# Nanobody mutations at a helical site on a Clostridium protein

The target was a Clostridium protein annotated as ribose 5-phosphate isomerase, possibly a single domain of it. The site was mostly helical, with hydrophobic side chains bordered by charged and polar ones. The binder was a 122-residue nanobody, numbered sequentially along the chain.

Target sequence: MYNSNKYENIISAICKVKGITKEELYKILKDKDCKYLMFLLLNKNKCLNIDFINRDFSINSKRIVNNNIRKAQEKLLINKEFREIYFGLQDELDKRCDI

Starting nanobody: QVQLVESGGGLVQAGGSLRLSCAASGRTFRLLNMGWFRQAPGKERDIVAAIFASGGRTYYADSVKGRFTISRDNAKNTVYLQMNSLKPEDTAVYYCNALYEDLGTGPWGMSWGQGTQVTVSS

Each trial added mutations to the parent, the best design up to that point. All structures and outcomes were computed predictions, and none was tested by experiment.

## The CDR1 and CDR2 side of the site

Trial 1 combined N33->D in CDR1, S54->D in CDR2 and G104->E in CDR3. N33 had grazed target Q73 and L77, S54 target R70, and G104 target N43. The variant behaved in the prediction as a compromised binder. Both aspartates formed salt bridges with target R70, although D54 also lay near the like-charged target E74, and E104 found no lasting partner. The new bridges were evidently not enough, but no single mutation could be blamed.

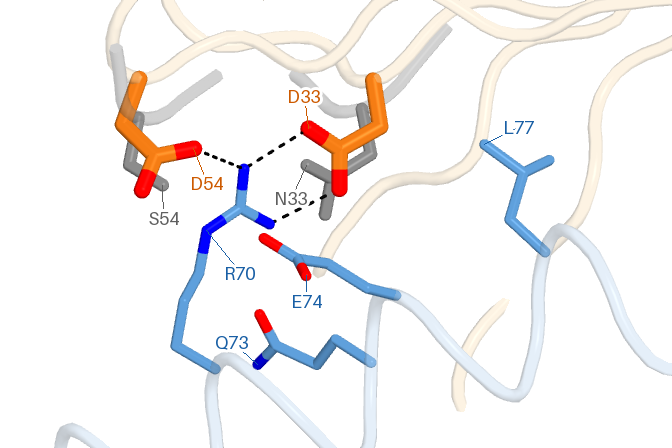
N33->D and S54->D near target R70, Q73, E74 and L77, with old side chains gray, new ones orange and target residues blue. Each close-up shows one of several predicted models, with close polar atoms joined by dashes; the description keeps to bonds found in a majority of the models.

Trial 2 made G35->N, F52->W and L103->S. F52 in CDR2 had rested against target E74, L77 and I78, while G35 brushed target L77 and L103 target Q73. This variant was predicted to lose much of its affinity. It could not be placed reliably on the target. Larger side chains at 35 and 52 may have crowded the hydrophobic patch.

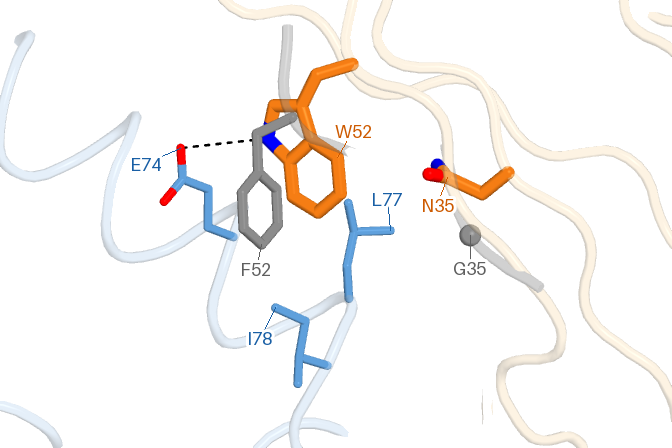
F52->W and G35->N beside target E74, L77 and I78.

## CDR3 and its neighbours

Trial 3 introduced T28->G in CDR1 with G106->N and P107->N in CDR3, where none of the old residues touched the target consistently. In terms of predicted binding, this was an improvement over the parent. N107 settled against target K44, and the backbone of binder W108 gained a hydrogen bond to that lysine. G28 and N106 stayed clear. Replacing the rigid proline may have let the loop adjust, though its effect was not isolated. All three mutations were carried forward.

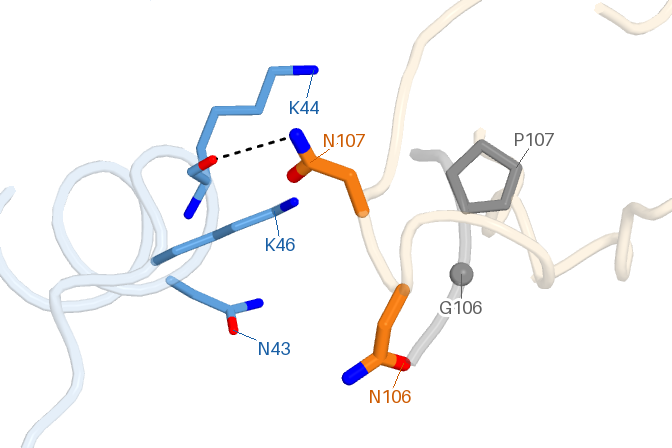
P107->N and G106->N near target N43, K44 and K46.

Trial 4 paired L99->A with T105->V in CDR3. L99 had lain against target L77, and T105 had made a backbone hydrogen bond with target K46. The variant behaved in the model as a weaker binder. A99 lost contact, V105 only skimmed target N43, and binder W108 no longer packed against target K44 or Y86. Losing the leucine's bulk or the hydrogen bond may have loosened the loop.

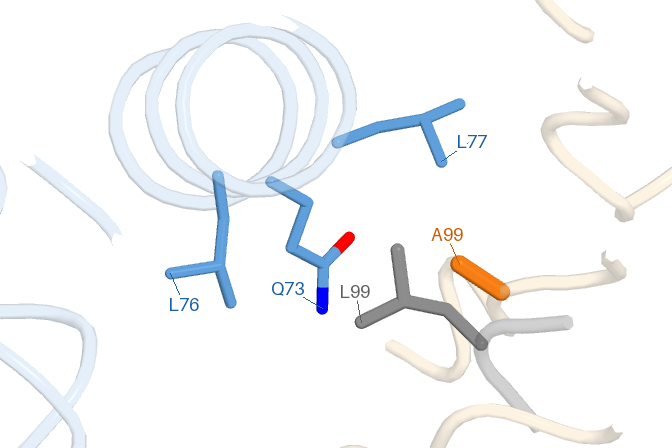
L99->A beside target Q73, L76 and L77.

Trial 5 made F52->H and W108->T. F52 had covered target E74 and I78, and W108 had spanned target L40, K44, L76 and Y86, with its backbone bond to K44. The variant's predicted affinity fell sharply. No dependable bound structure emerged, plausibly because two large nonpolar contacts had been given to smaller, more polar residues.

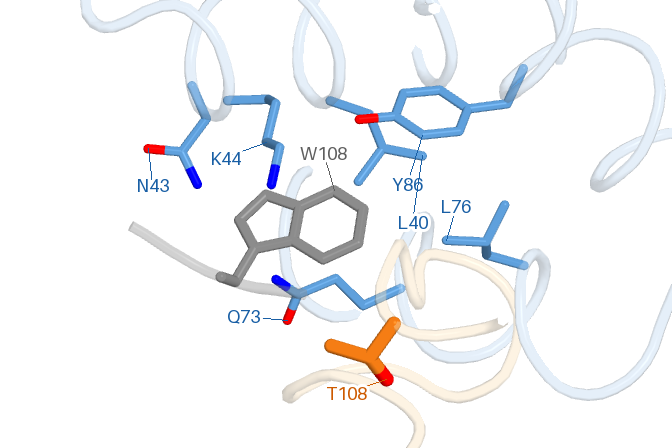
W108->T, overlaid on the parent's pose, with target L40, N43, K44, Q73, L76 and Y86.

Trial 6 combined S54->G and G109->F. S54 had lightly touched target R70 and E74, and G109 target K44. For modelled binding, this was neither a gain nor a loss. G54 made no contact and F109 just reached target F87. Binder R57, N106 and W108 gained packing with target R70, K44 and Q73 respectively, while W108 lost its backbone bond. These shifts may have cancelled, and the parent was retained.

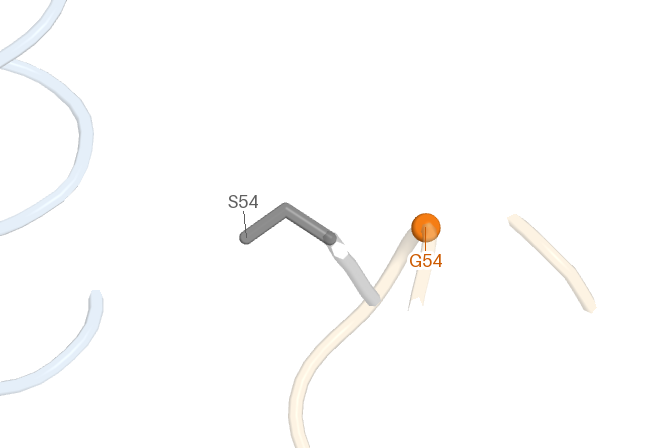
S54->G, with the parent overlaid on the new pose and no target residue close enough to draw.

Trial 7 paired S54->D, beside target R70 and E74, with M110->I in CDR3, where methionine had contacted target L76, R83 and F87. The variant was computed to behave as a binder equivalent to the parent, which stayed. D54 formed a salt bridge with target R70, and I110 met target L77, R83 and F87. In the framework, binder F37 shifted from target L77 and R83 to I78, and binder E44 lost its salt bridge with target K80. The result looked like an even exchange of contacts.

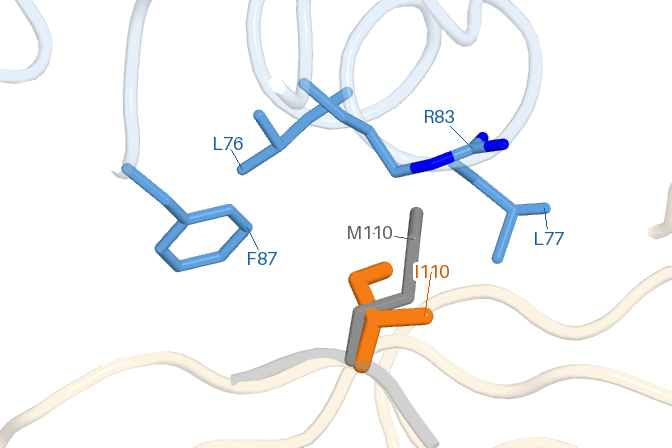
M110->I among target L76, L77, R83 and F87, with the parent overlaid on the new pose.

Trial 8 made N33->S, M34->I, S54->G and W108->L. The first three residues had only grazed the target between R70 and L77, whereas W108 reached target L40, K44, L76 and Y86. This variant was expected to lose affinity. L108 held target L76 and Y86 but let go of L40 and K44, and binder A50 lost its packing with target L77. Leucine was probably too small to replace a ring, though the other mutations may have contributed.

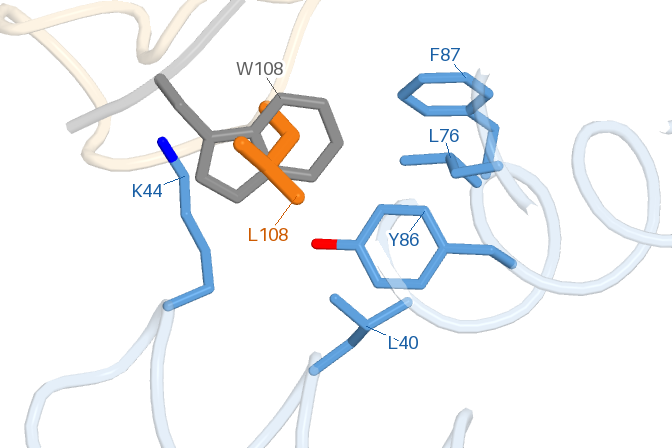
W108->L with target L40, K44, L76, Y86 and F87, the parent overlaid on the new pose.

## The patch around target L77 and I78

Trial 9 combined Y59->N in CDR2 with L99->K. Y59 had leaned on target I78, and L99 on target L77. In terms of predicted binding, this was a large step backward. The binder's position became uncertain. Both mutations offered polar groups to aliphatic side chains, and burying a lysine would probably have been costly.

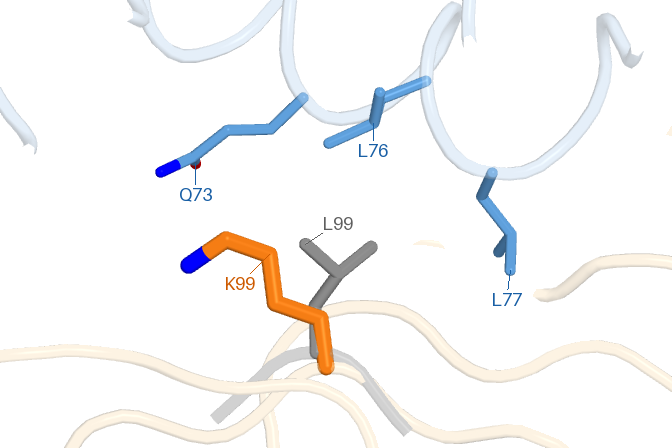
L99->K near target Q73, L76 and L77.

Trial 10 made N33->A, A50->T, F52->Y and L99->Y. A50 and L99 had both contacted target L77, F52 had met target E74 and I78, and N33 had brushed target Q73, E74 and L77. The variant behaved in the prediction as a severely compromised binder. It gave no trustworthy complex. Added bulk and hydroxyl groups may have been hard to fit against this nonpolar surface.

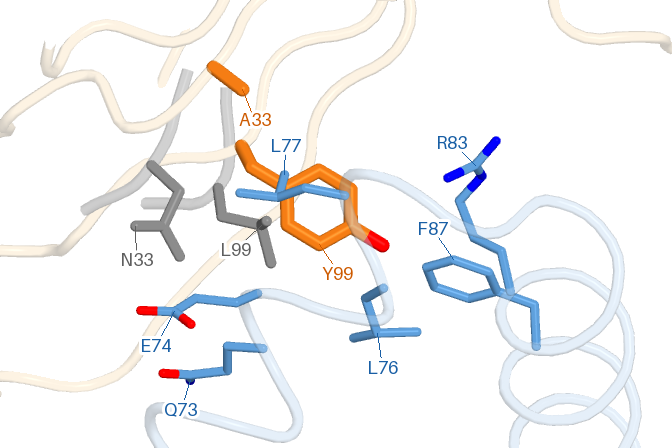
L99->Y and N33->A with target Q73, E74, L76, L77, R83 and F87.

Trial 11 introduced A50->W, F52->N, N107->Y and W108->E. A50 had touched target L77, F52 target E74 and I78, N107 target K44, and W108 target L40, K44, L76 and Y86. The variant was predicted to lose a great deal of affinity. Its binding mode was unresolved. Crowding at 50, loss of the ring at 52 and a charge at 108 were all plausible causes.

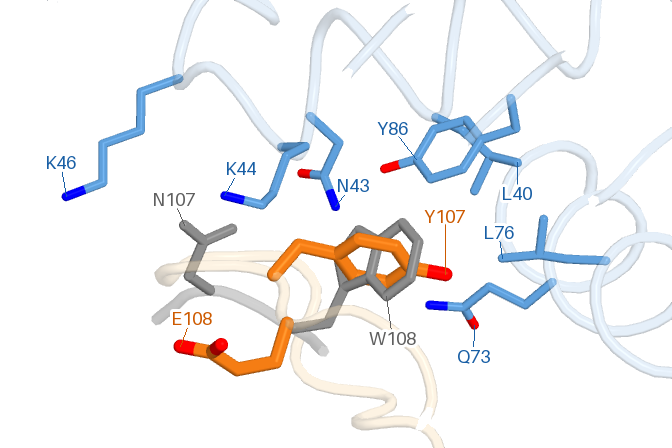
N107->Y and W108->E near target L40, N43, K44, K46, Q73, L76 and Y86.

Trial 12 paired L32->I with A50->S. L32 in CDR1 had skimmed target Q73, and A50 had sat against target L77. For computed binding, this was a major setback relative to the parent. No reliable placement was found. A hydroxyl facing leucine may have been unfavorable, or isoleucine may have disturbed CDR1, but the old contacts did not account for so large an effect.

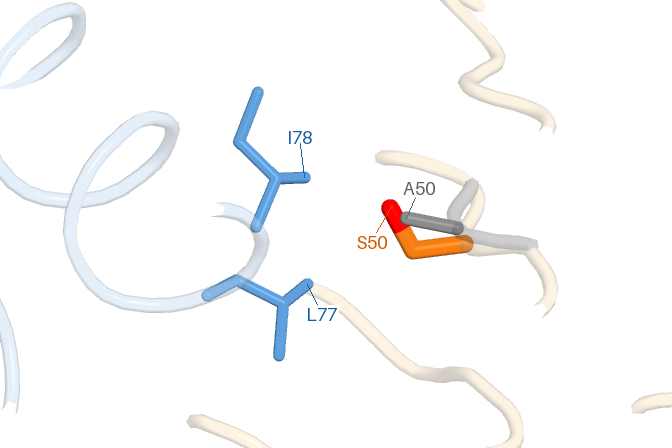
A50->S, overlaid on the parent's pose, beside target L77 and I78.

Trial 13 made N33->Q and M110->L. N33 had made glancing contact with target Q73, E74 and L77, while M110 lay against target L76, R83 and F87. The variant was modelled as a poorer binder. Q33 pressed more closely on the same neighbours, and binder N97 gained a hydrogen bond to the backbone of target L77. However, L110 lost target L76, binder F37 and A50 came off target L77, and F37 traded target R83 for I78. The longer glutamine or reshaped residue 110 may have unsettled the fit.

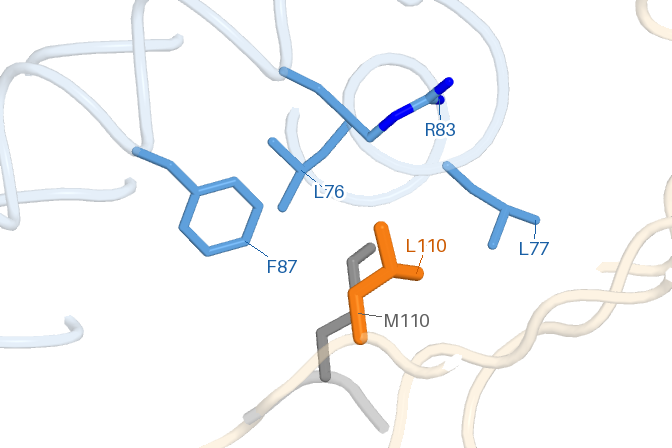
M110->L among target L76, L77, R83 and F87.

## CDR3 and the rim of the site

Trial 14 combined N97->G and W108->F. N97, at the base of CDR3, had rested on target L77, and W108 on target L40, K44, L76 and Y86. This variant was predicted to gain affinity. F108 contacted target L40, Q73, L76 and Y86, and its backbone bond moved from target K44 to Q90. Binder N107 reached target Q90 and hydrogen-bonded to target D94. G97 only brushed target L77, which binder N33 now packed against. A smaller ring and the room left by glycine may together have reseated the loop. Both mutations entered the parent.

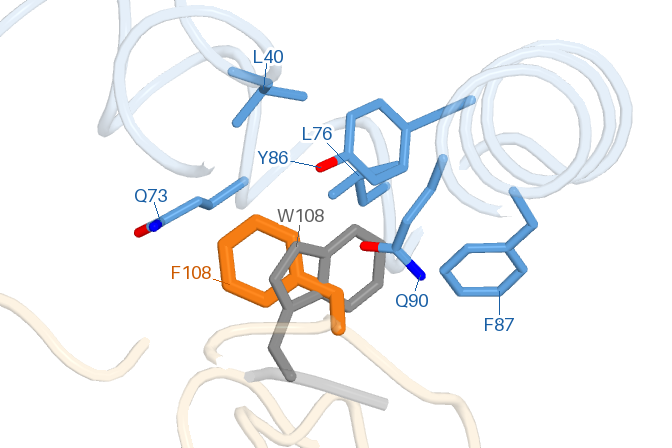
W108->F with target L40, Q73, L76, Y86, F87 and Q90, the parent overlaid on the new pose.

Trial 15 made G55->D in CDR2 and G104->E, replacing glycines that had no persistent target contact. In terms of predicted binding, this was level with the parent. Neither acid engaged the target, presumably because both faced solvent. The mutations were not kept.

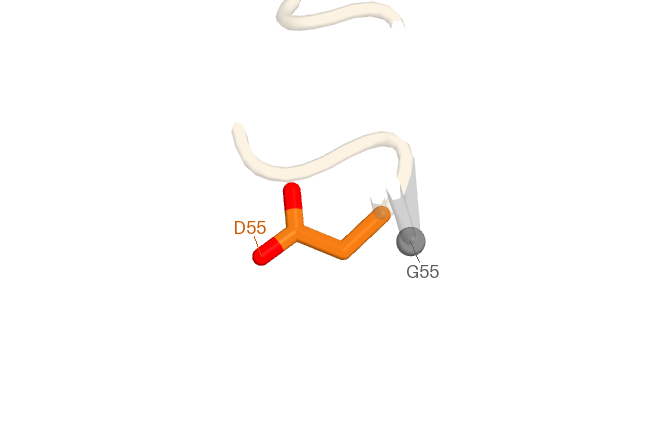
G55->D, with no target residue near enough to draw.

Trial 16 introduced G35->M, R57->L and N107->Q. G35 had grazed target L77, and R57 in CDR2 had formed a salt bridge with target E74 despite the nearby target R70. N107 had hydrogen-bonded to target K44 and D94 and touched target Q90. The variant behaved in the model as a much weaker binder. It could not be positioned with confidence. Filling the space at 35, removing the salt bridge or lengthening the amide could each have contributed.

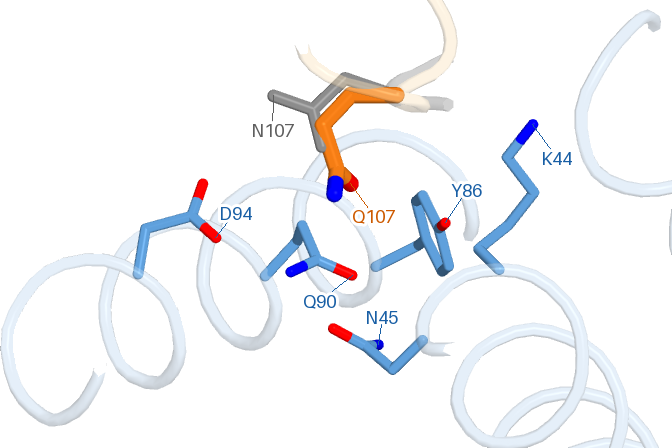
N107->Q near target K44, N45, Y86, Q90 and D94.

Trial 17 paired T105->G with M110->F. T105 had brushed target K44, and M110 had contacted target L77, R83 and F87. This variant was computed to lose affinity. F110 kept those neighbours and G105 made no contact, but binder N107 lost target Q90 and D94, and binder F108 lost target L40. A bulkier residue 110 or a more flexible backbone at 105 may have displaced the loop.

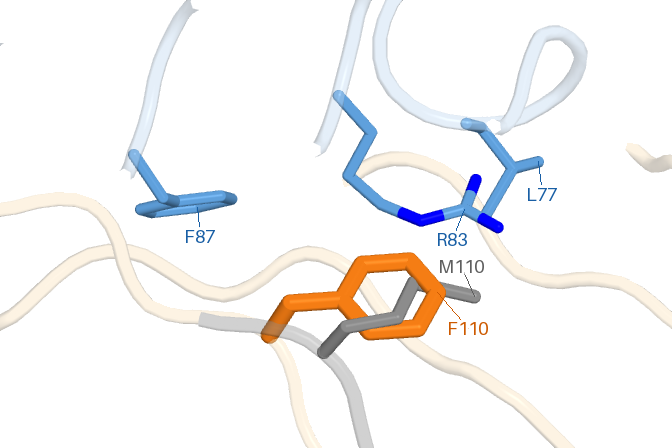
M110->F beside target L77, R83 and F87.

Trial 18 made S54->P, E101->Q, G104->E and F108->Y. S54 had skimmed target R70 and E74, and E101 and G104 had no stable contact. F108 had lain among target L40, Q73, L76 and Y86, with its backbone bonded to target Q90. For predicted binding, this was an improvement over the parent. Y108 kept those contacts and added a hydrogen bond to target Q73, while binder N106 packed against target K44. P54 only grazed target R70, and Q101 and E104 stayed clear. The tyrosine hydroxyl was a plausible contributor, though it was not tested alone. All four mutations were kept.

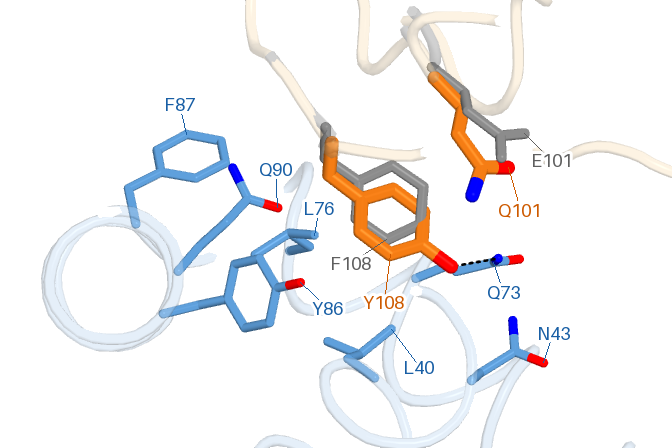
F108->Y and E101->Q with target L40, N43, Q73, L76, Y86, F87 and Q90.

## The interface as a whole

The trial 18 variant was the best design. It was predicted to bind far better than the starting nanobody, with a confidently modelled interface. It carried T28->G, S54->P, N97->G, E101->Q, G104->E, G106->N, P107->N and W108->Y.

Final nanobody: QVQLVESGGGLVQAGGSLRLSCAASGRGFRLLNMGWFRQAPGKERDIVAAIFAPGGRTYYADSVKGRFTISRDNAKNTVYLQMNSLKPEDTAVYYCGALYQDLETNNYGMSWGQGTQVTVSS

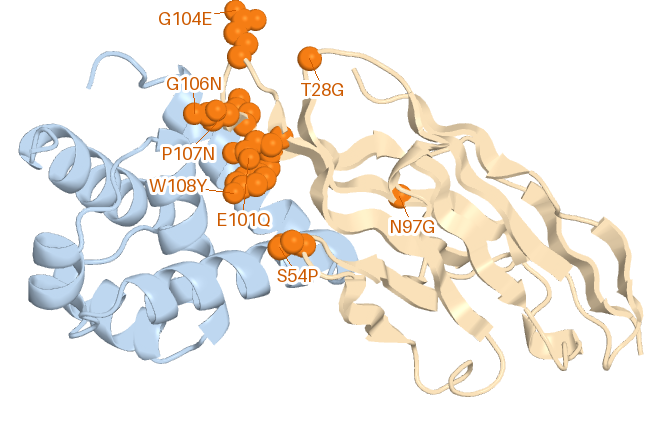
The final complex, with the target pale blue, the binder pale orange and side chains that differ from the start as orange spheres.

Since mutations always came in groups, preferences at single positions remained inferences. The predictions favored nonpolar cover for target L76, L77 and I78, supplied by binder F37, I47, F52, Y59, L99 and M110. They also favored an aromatic ring at binder 108, among target L40, L76 and Y86, with tyrosine able to bond to target Q73. At binder 110, facing target R83 and F87, methionine served well and isoleucine appeared tolerated.

Around this core, the predictions favored short amides: binder N33 bonded to the backbone of target Q73, N106 to the backbone of target K44, and N107 to target K44 and D94. Binder R57 and E44 supplied opposite charges for target E74 and K80. Positions 54, 55 and 104 seemed permissive, but adding acids there brought no clear benefit, even with a salt bridge to target R70.

The changes to avoid, on these predictions, were enlarging binder G35 or A50, replacing binder F52 or L99, removing the ring at 108, and turning polar or charged side chains toward the target's hydrophobic patch.